Q: What chemical problem does this site pose? The target is a C2H2-type domain-containing protein from Methanomicrobiales, possibly just one domain, and the binder is an antibody Fv.

Target: MKAEQSDPKTHRPVVEIGTRESALCTICNVGTALERLHEVRKHVRGDHKRRLDDVAVVLRVVALEAQAMYAISDEEARAALRRERPGGG

Starting Fv: VH: QVQLQQSGPRLVRPSQTLSLTCAISGDSVSSIGSFWSWIRQSPSRGLEWLGRTYIFGRWRNYYAVSVKSRITVNPDTSRNQFTLQLNSVTPEDTALYYCAREDLTDGLQLYFQYWGQGTLVTVSS VL: QSALTQPASVSGSPGQSITISCTGTSSDVEDLASVSWYQQHPDKAPKVLLYDVSKRPSGVSSRFSGSKSGNTASLTISGLQAEDQADYHCSSIDSSGLNVFGGGTKLTVL

Folding the sequences together gives this model.
Amino acid sequence: MKAEQSDPKTHRPVVEIGTRESALCTICNVGTALERLHEVRKHVRGDHKRRLDDVAVVLRVVALEAQAMYAISDEEARAALRRERPGGG
Amino acid sequence: QVQLQQSGPRLVRPSQTLSLTCAISGDSVSSIGSFWSWIRQSPSRGLEWLGRTYIFGRWRNYYAVSVKSRITVNPDTSRNQFTLQLNSVTPEDTALYYCAREDLTDGLQLYFQYWGQGTLVTVSS
Amino acid sequence: QSALTQPASVSGSPGQSITISCTGTSSDVEDLASVSWYQQHPDKAPKVLLYDVSKRPSGVSSRFSGSKSGNTASLTISGLQAEDQADYHCSSIDSSGLNVFGGGTKLTVL
């Protein structure tokens, strides 16, 4: 949560939870979680793969709702989803 | 396998409400990640998406601008189905109506994976 | 009319490759990052051929491929066969999360 009001000289926005930047961060973090989930998926049996796929679906809906709340374009949302792809993904 | 079975009247008089039902088997209307839509098709306008409902925390609805003032899409969890209600119909609403399930991809795209069989609805006096 | 423009018809001979275009005509769909394609035979419901521009669901022939350049997405059918004669529809989601369809393309196999 941002703690201060916008300063007219700097044009900095008030920091707040539930902002467009917060939504982009959520999408990025979902992307990171999905990559780590994919790495685990490689090492489990088929029935557990299905359970991991169910979790992945929930994560994607979280990202979709964040995108929709702030009218983030598909291209920007995809970029956010994929820009933090650490190795081992 | 997911199957969508449509039902409802095929003739509706102008100014009345068009009501169609889509029964779901092989999935739950309450499944997270399943999005439930109505689409219609006419020779003059082609395929036209009308609206969707899905649950995530609470039931969410999105409607096409062209019908937003007249449309309601409702889930029915006890019967595992969802319905279309379109109020104040005119002959312009004559079309082949489909229900569909949209799936969410890893690229955050929705696409229509499963379709009902279609219901031709005629709006005439 | 539709925010997605398709040619009304295309034709080709068996064995040829043909391409069907889908062009965004408003700012809401100029980013065609999420285009899907549907094949519809007469008196049948549409069937998804491609989603996410170029991905094929299980059971869809590799003769169907998709691409995107700028505001135009393309469906390419290689090795054209008689059963490919059908209507083809593109679809995308606008910036408000609302689905839109192209006007459709009738493919005739000569």
């Amino acid at each position: 949560m941002k703690a201060e009001q916008s300063d007219p000289k700097t044009h900095r926005p008030v920091v707040e939870i539930g902002t467009r930047e917060s939504a982009l961060c959520t999408i990025c973090n979902v992307g990171t979680a999905l990559e780590r989930l994919h790495e685990v998926r490689k090492h489990v049996r088929g029935d557990h793969k299905r359970r991991l796929d169910d979790v992945a679906v929930v994560l994607r809906v979280v990202a979709l709702e964040a995108q929709a709340m702030y009218a983030i374009s598909d291209e920007e949302a995809r970029a956010a989803l994929r820009r933090e792809r650490p190795g081992g993904g | 396998q997911v199957q969508l079975q449509q039902s409802g009247p095929r003739l509706v008089r102008p100014s009345q409400t068009l009501s169609l039902t889509c029964a779901i088997s092989g999935d739950s209307v309450s499944s997270i990640g399943s999005f439930w839509s109505w689409i219609r098709q006419s020779p003059s306008r082609g395929l036209e998406w009308l609206g969707r409902t899905y649950i995530f925390g609470r039931w969410r609805n999105y409607y096409a601008v062209s019908v937003k003032s007249r449309i309601t899409v409702n889930p029915d969890t006890s019967r595992n189905q969802f319905t279309l209600q379109l109020n104040s119909v005119t002959p312009e609403d004559t079309a082949l109506y489909y229900c569909a399930r949209e799936d969410l991809t890893d690229g955050l795209q929705l696409y229509f994976q499963y379709w009902g069989q279609g219901t031709l609805v005629t709006v005439s006096s | 009319q539709s925010a997605l423009t398709q040619p009304a018809s295309v034709s080709g001979s068996p064995g040829q490759s043909i391409t069907i275009s889908c062009t965004g005509t408003s700012s809401d769909v100029e980013d065609l990052a999420s285009v899907s394609w549907y094949q519809q035979h007469p008196d049948k419901a549409p069937k998804v051929l491609l989603y996410d521009v170029s991905k094929r669901p299980s059971g869809v022939s590799s003769r169907f491929s998709g691409s995107k350049s700028g505001n135009t997405a393309s469906l390419t059918i290689s090795g054209l066969q008689a059963e490919d004669q059908a209507d083809y529809h593109c679809s995308s989601i606008d910036s408000s999360g609302l689905n839109v369809f192209g006007g459709g393309t009738k493919l005739t196999v000569l």

A: The site is largely helical and mixes valines and leucines with charges of both signs, so a binder must cover greasy surface while accommodating its charged neighbours. Every structure and outcome here is a computed prediction; nothing is measured.

Numbering is sequential along each chain. Heavy-chain I32, F35, F56, L104 and L108 lie along the target helix from V58 to E65, and heavy-chain Y54 and R60 make polar contacts with target E65. The light chain meets target D74, E75 and R78.

Q: With that design as the incumbent, does the first trial, heavy-chain L104Y, weaken or strengthen the grip?

A: It greatly weakens the predicted grip. The leucine, in CDR-H3, rests against target R60, V61 and L64. With tyrosine, the Fv cannot be placed reliably, so the new contacts are unknown. The larger, more polar ring may not fit. Leucine stays.

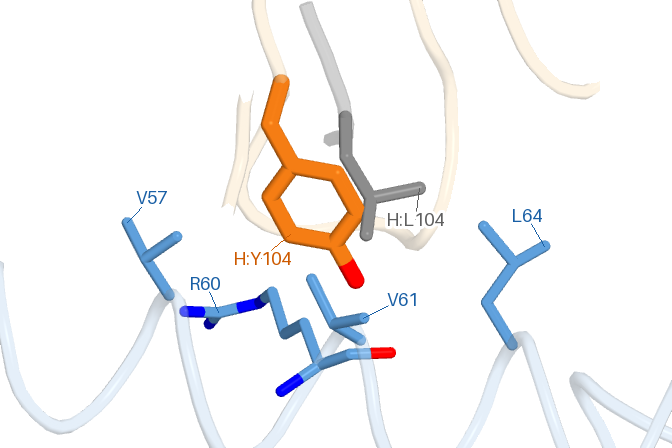
Heavy-chain L104Y beside target V57, R60, V61 and L64, with the old side chain gray, the new one orange and target residues blue. Each close-up shows one of several predicted models, with close polar atoms joined by dashes; some don't hold up in repeat predictions, and the text doesn't count them.

Q: Does heavy-chain G33V with light-chain A33Y improve or worsen binding?

A: It sharply worsens predicted binding, and both are dropped. The CDR-H1 glycine grazes target V57 and V61, while the CDR-L1 alanine nestles against target D74, E75 and R78, with a backbone hydrogen bond to R78. No dependable complex emerges for the variant. Both replacements add bulk near the target, so crowding at either is plausible.

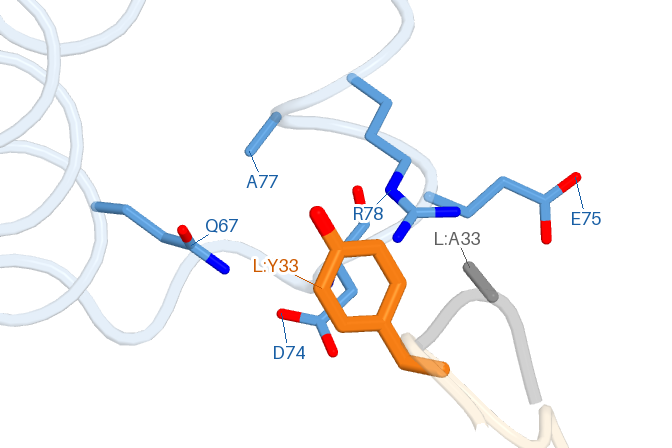
Light-chain A33Y, overlaid on the earlier design's pose, with target Q67, D74, E75, A77 and R78.

Q: What happens to binding in the heavy-chain T105S variant?

A: It likely goes up, and this becomes the incumbent. In CDR-H3, threonine only brushes target R60, whereas the serine residue makes a backbone hydrogen bond to it. Removing the branching methyl group may let the loop settle more comfortably.

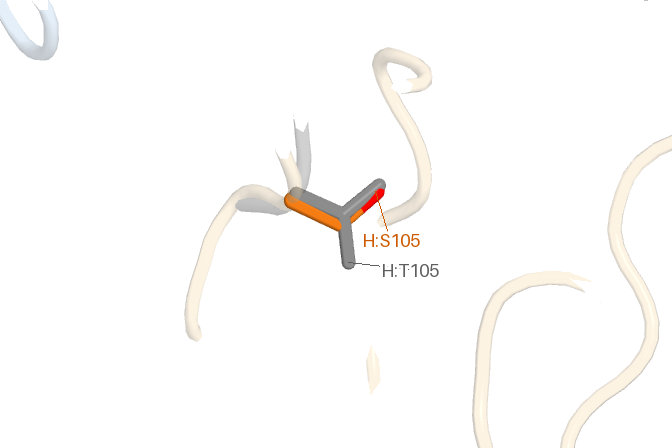
Heavy-chain T105S, with no target residue near enough to draw.

Q: How does light-chain E30R compare with the incumbent?

A: It probably matches it, so it is not adopted. The CDR-L1 glutamate has no lasting target contact, while arginine hydrogen-bonds to the backbone of target I72. That bond may only repay the cost of ordering a flexible side chain and displacing water.

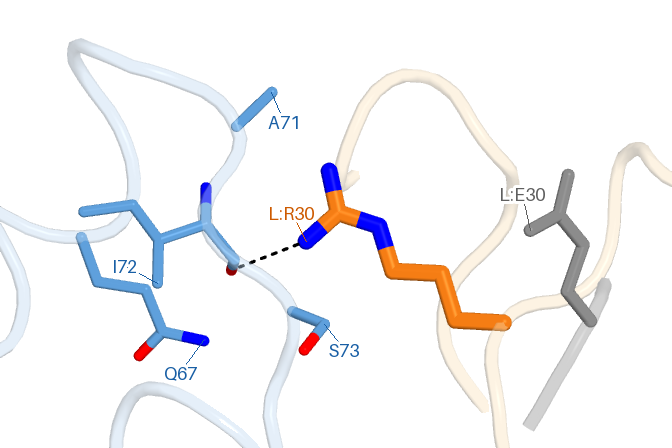
Light-chain E30R with target Q67, A71, I72 and S73, the old binder overlaid on the new pose.

Q: Do heavy-chain R58S and G107N together weaken or strengthen the grip?

A: They strengthen the modelled grip, and both join the incumbent. Heavy-chain position 58, in CDR-H2, has no steady partner before or after. In CDR-H3, glycine now only skims target R78, while asparagine packs against it. That packing is a plausible cause, but the trial does not separate the replacements.

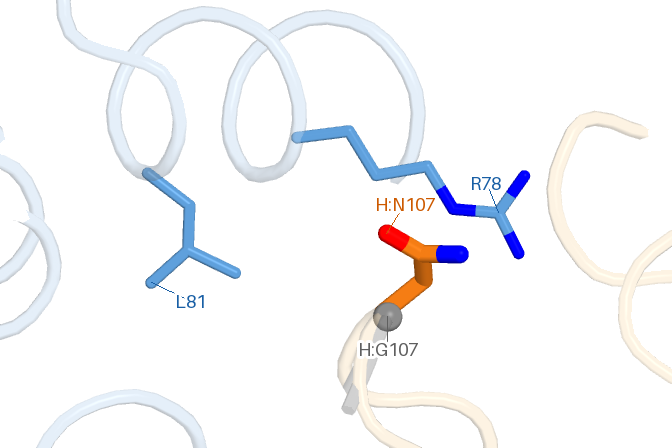
Heavy-chain G107N with target R78 and L81.

Q: Does heavy-chain L108Y improve or worsen binding?

A: It is predicted to worsen it greatly, so leucine remains. This CDR-H3 residue sits among target R60, A63 and L81. Tyrosine keeps target R60 and L81 but trades A63 for target L34. Heavy-chain Y54 gains packing against target E65, while light-chain A33 and S34 lose theirs against target E75 and D74, respectively. The ring may be wedging the partners into a poorer fit.

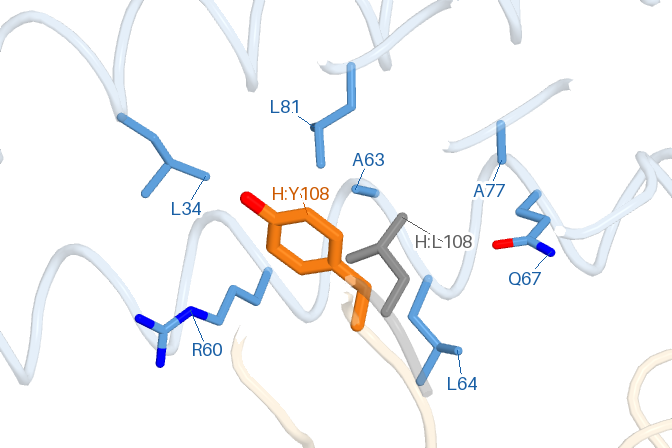
Heavy-chain L108Y with target L34, R60, A63, L64, Q67, A77 and L81.

Q: What happens to binding with heavy-chain Y54F and F56V?

A: It likely goes down, and neither is kept. Both lie in CDR-H2. Without its hydroxyl, heavy-chain position 54 loses the hydrogen bond to target E65 and leans on target V61. Valine at heavy-chain 56 retains target V58 and V61 but no longer reaches V62 or E65.

Other contacts shift too: heavy-chain Y62 picks up a hydrogen bond to target E65, heavy-chain F35 moves from target L64 to V61, and some light-chain packing disappears. Either the missing hydroxyl or the reduced coverage could be responsible.

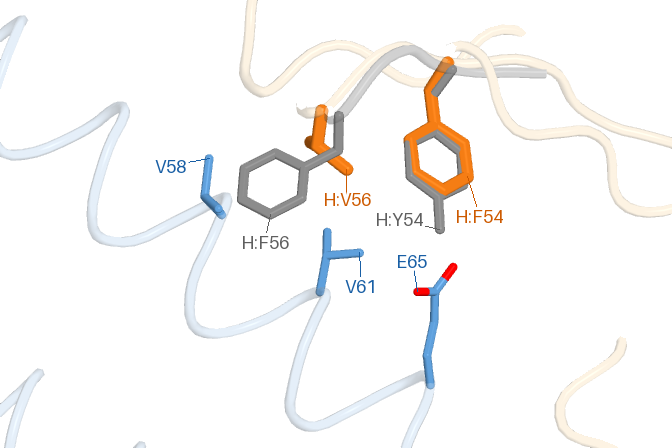
Heavy-chain Y54F and F56V with target V58, V61 and E65, the old binder overlaid on the new pose.

Q: Evaluate heavy-chain I32L with light-chain D31R against the incumbent.

A: The pair probably underperforms it and is set aside. In CDR-H1, leucine touches target V58 just as isoleucine does. In CDR-L1, arginine turns a like-charge encounter with target E75 into a salt bridge. Heavy-chain Y54 gains packing against target E65, and light-chain S34 loses packing against target D74. These mostly attractive changes do not explain the decline.

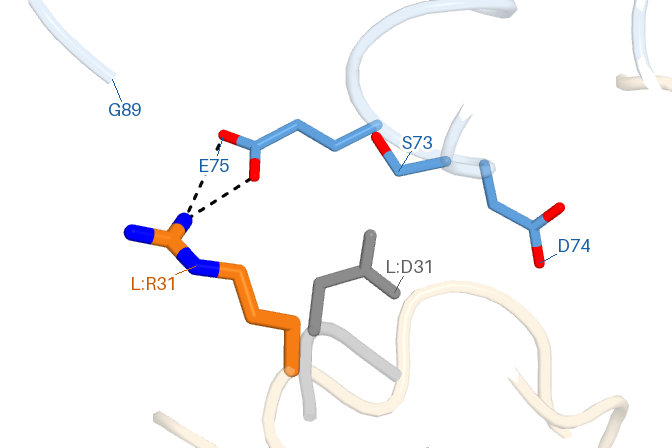
Light-chain D31R with target S73, D74, E75 and G89.

Q: Do heavy-chain F56M and S105D weaken or strengthen the grip?

A: They weaken the expected grip, so the incumbent stands. Methionine keeps the phenylalanine's contacts with target V61 and E65 but gives up V58 and V62. Aspartate, like serine in this incumbent, scarcely reaches target R60 and forms no salt bridge. Lost hydrophobic coverage may matter, as may an unpaired charge.

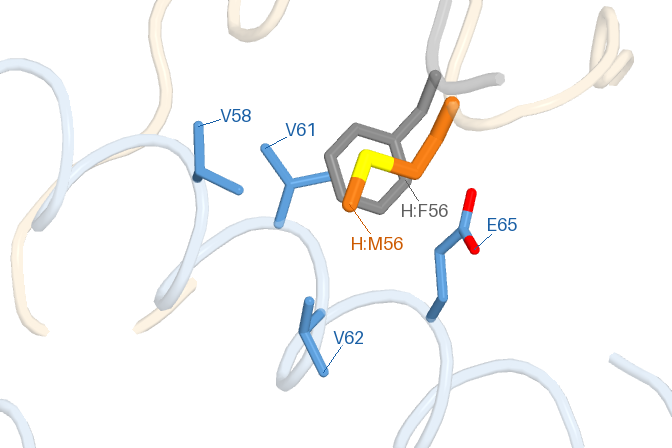
Heavy-chain F56M with target V58, V61, V62 and E65.

Q: Does heavy-chain I55Y with light-chain E30R improve or worsen binding?

A: It improves computed binding, and both are carried forward. Neither position, in CDR-H2 and CDR-L1 respectively, holds a steady target contact before or after, although heavy-chain Y54 gains packing against target E65. The new tyrosine might help position that neighbour. Light-chain E30R alone looks neutral on an earlier incumbent, but heavy-chain I55Y is not isolated, so the cause remains uncertain.

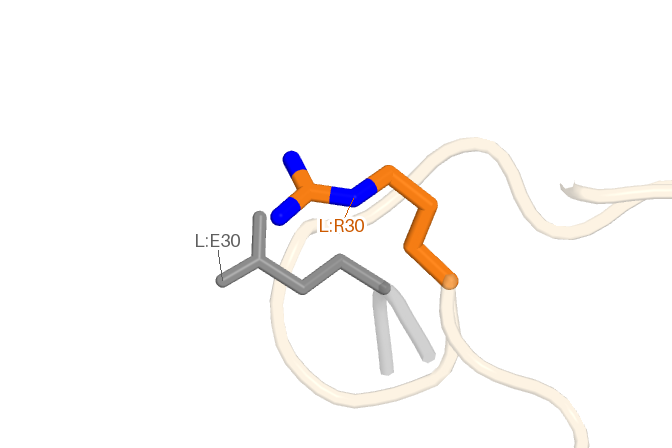
Light-chain E30R, with no target residue within drawing distance.

Q: What happens to binding with heavy-chain Y54G and S105D?

A: It likely falls steeply, and both are discarded. The tyrosine both packs against and hydrogen-bonds to target E65, while the serine just grazes target R60. The variant has no reliable binding arrangement to inspect. Removing the ring and loosening CDR-H2 could be costly, though the aspartate may contribute.

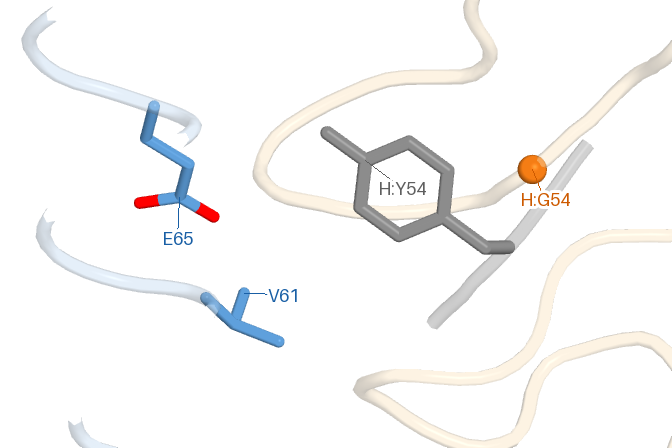
Heavy-chain Y54G with target V61 and E65.

Q: How does heavy-chain Q109S with light-chain N99D compare with the incumbent?

A: It probably performs about the same, and neither is retained. The CDR-H3 position brushes target R78 as glutamine or serine, and the CDR-L3 position has no persistent contact either way. Elsewhere, light-chain K68 gains a salt bridge with target E75. Light-chain D31 hydrogen-bonds to the backbone of target D74 but also approaches its negative charge, so gains and costs may cancel.

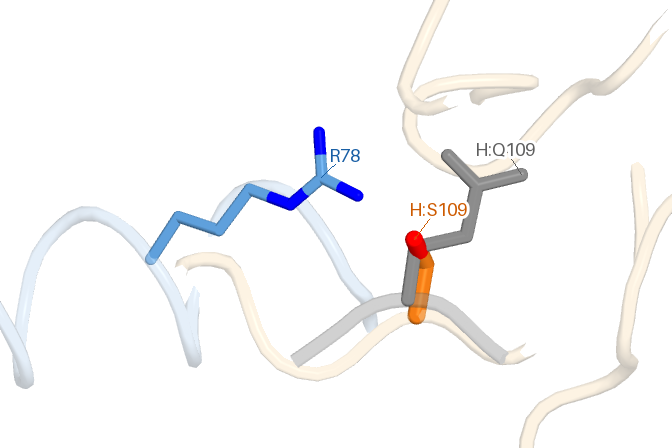
Heavy-chain Q109S with target R78.

Q: Does light-chain V35A weaken or strengthen the grip?

A: Neither: the predicted grip is essentially unchanged, and valine stays. This CDR-L1 position does not steadily engage the target with either side chain, which may explain the tolerance. Light-chain D31 comes near target D74 without an evident net cost.

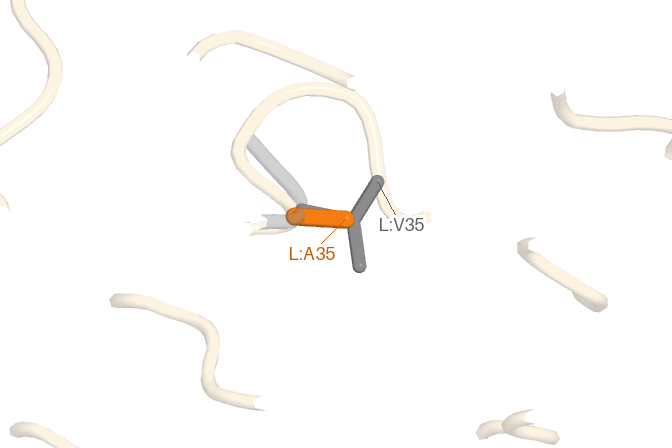
Light-chain V35A, with no target residue close enough to show.

Q: Does heavy-chain L104V with light-chain D52Q improve or worsen binding?

A: It worsens modelled binding, so the incumbent holds. The shorter valine keeps target R60 but loses V61 and L64. In CDR-L2, glutamine gives up the aspartate's salt bridge with target R78. Target D74 also loses packing from light-chain A33 and gains light-chain D31 as a like-charged neighbour. This trial alone cannot divide the cost between the replacements.

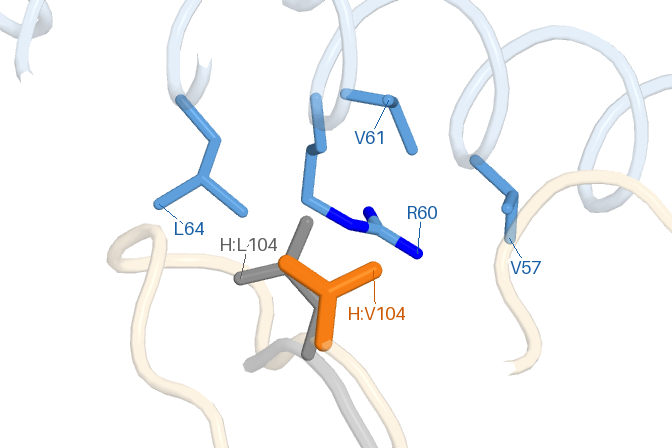
Heavy-chain L104V with target V57, R60, V61 and L64.

Q: What happens to binding in the light-chain D52S variant?

A: It likely stays put, and aspartate is retained. Serine trades the salt bridge with target R78 for a glancing contact. Heavy-chain D106 also loses its salt bridge with target R60, and light-chain D31 nears target D74. The bridges therefore seem dispensable, which points toward heavy-chain L104V in the previous trial, although serine and glutamine need not behave alike.

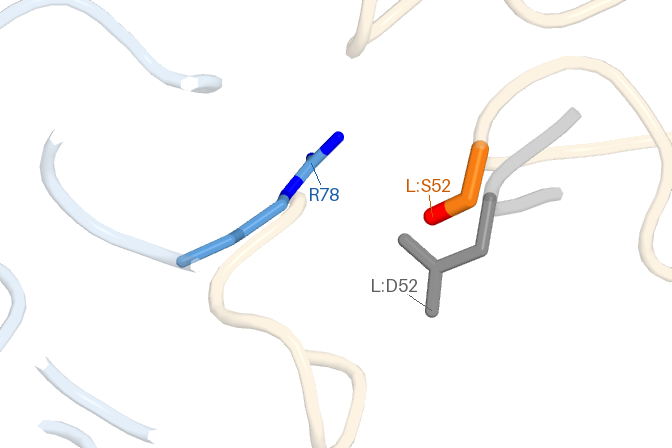
Light-chain D52S with target R78.

Q: Evaluate heavy-chain F56W with light-chain S95Y against the incumbent.

A: The pair probably underperforms it and is not kept. Tryptophan covers the same target residues as phenylalanine: V58, V61, V62 and E65. In CDR-L3, tyrosine loses the serine's faint touch on target A71. Light-chain A33 stops packing against target D74, while light-chain D31 approaches that acid. Extra bulk at either position might shift the fit, but the contacts leave the cause open.

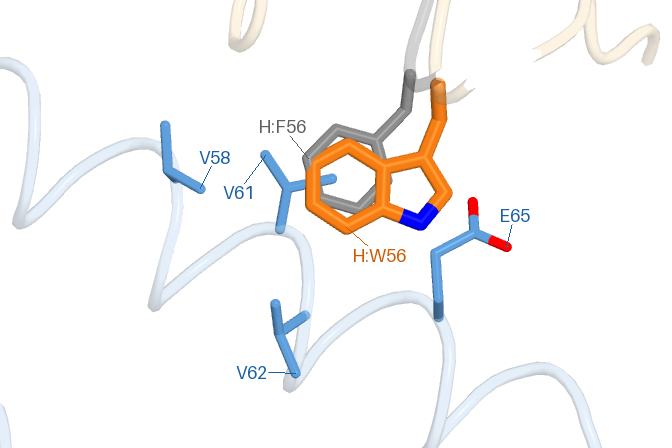
Heavy-chain F56W with target V58, V61, V62 and E65.

Q: Which design comes out best overall?

A: The one carrying heavy-chain I55Y, R58S, T105S and G107N with light-chain E30R. It is predicted to bind far better than the starting Fv, and its interface is modelled with confidence.

Final Fv: VH: QVQLQQSGPRLVRPSQTLSLTCAISGDSVSSIGSFWSWIRQSPSRGLEWLGRTYYFGSWRNYYAVSVKSRITVNPDTSRNQFTLQLNSVTPEDTALYYCAREDLSDNLQLYFQYWGQGTLVTVSS VL: QSALTQPASVSGSPGQSITISCTGTSSDVRDLASVSWYQQHPDKAPKVLLYDVSKRPSGVSSRFSGSKSGNTASLTISGLQAEDQADYHCSSIDSSGLNVFGGGTKLTVL

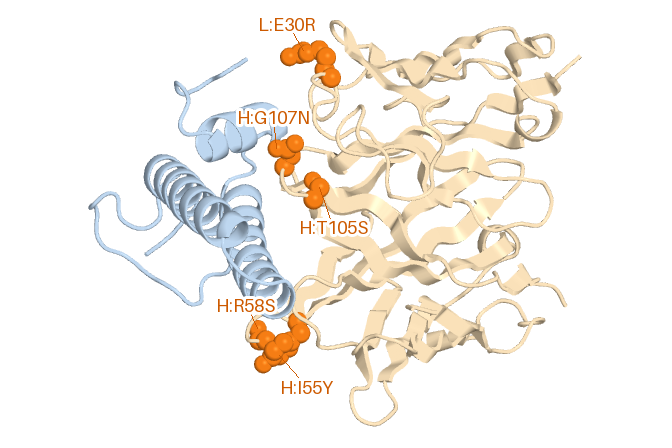
The whole final complex, with the target pale blue, the binder pale orange and side chains that differ from the start as orange spheres.

Q: What does this target want from a binder?

A: The predictions favor closely fitted hydrophobic side chains along the target helix. Heavy-chain F56 spreads across target V58, V61 and V62, heavy-chain L104 covers target R60, V61 and L64, and heavy-chain L108 sits by target A63 and L81. Heavy-chain I32 and F35 extend that surface. At target E65, the favored design keeps the ring and hydroxyl of heavy-chain Y54, alongside the positive charge of heavy-chain R60.

They also favor serine at heavy-chain 105, near target R60. Around target R78, the best model has heavy-chain N107 and a small light-chain A33, though the evidence for both comes from paired replacements.

The clearest thing to avoid is tyrosine at heavy-chain 104 or 108. Paired trials also caution against shortening heavy-chain L104, replacing heavy-chain Y54 or F56, placing aspartate at heavy-chain 105, or enlarging position 33 on both chains. Salt bridges are a poor guide here, since one can appear in a weaker predicted binder or vanish at no apparent cost. The predictions favor preserving the packing and varying the loop residues around it.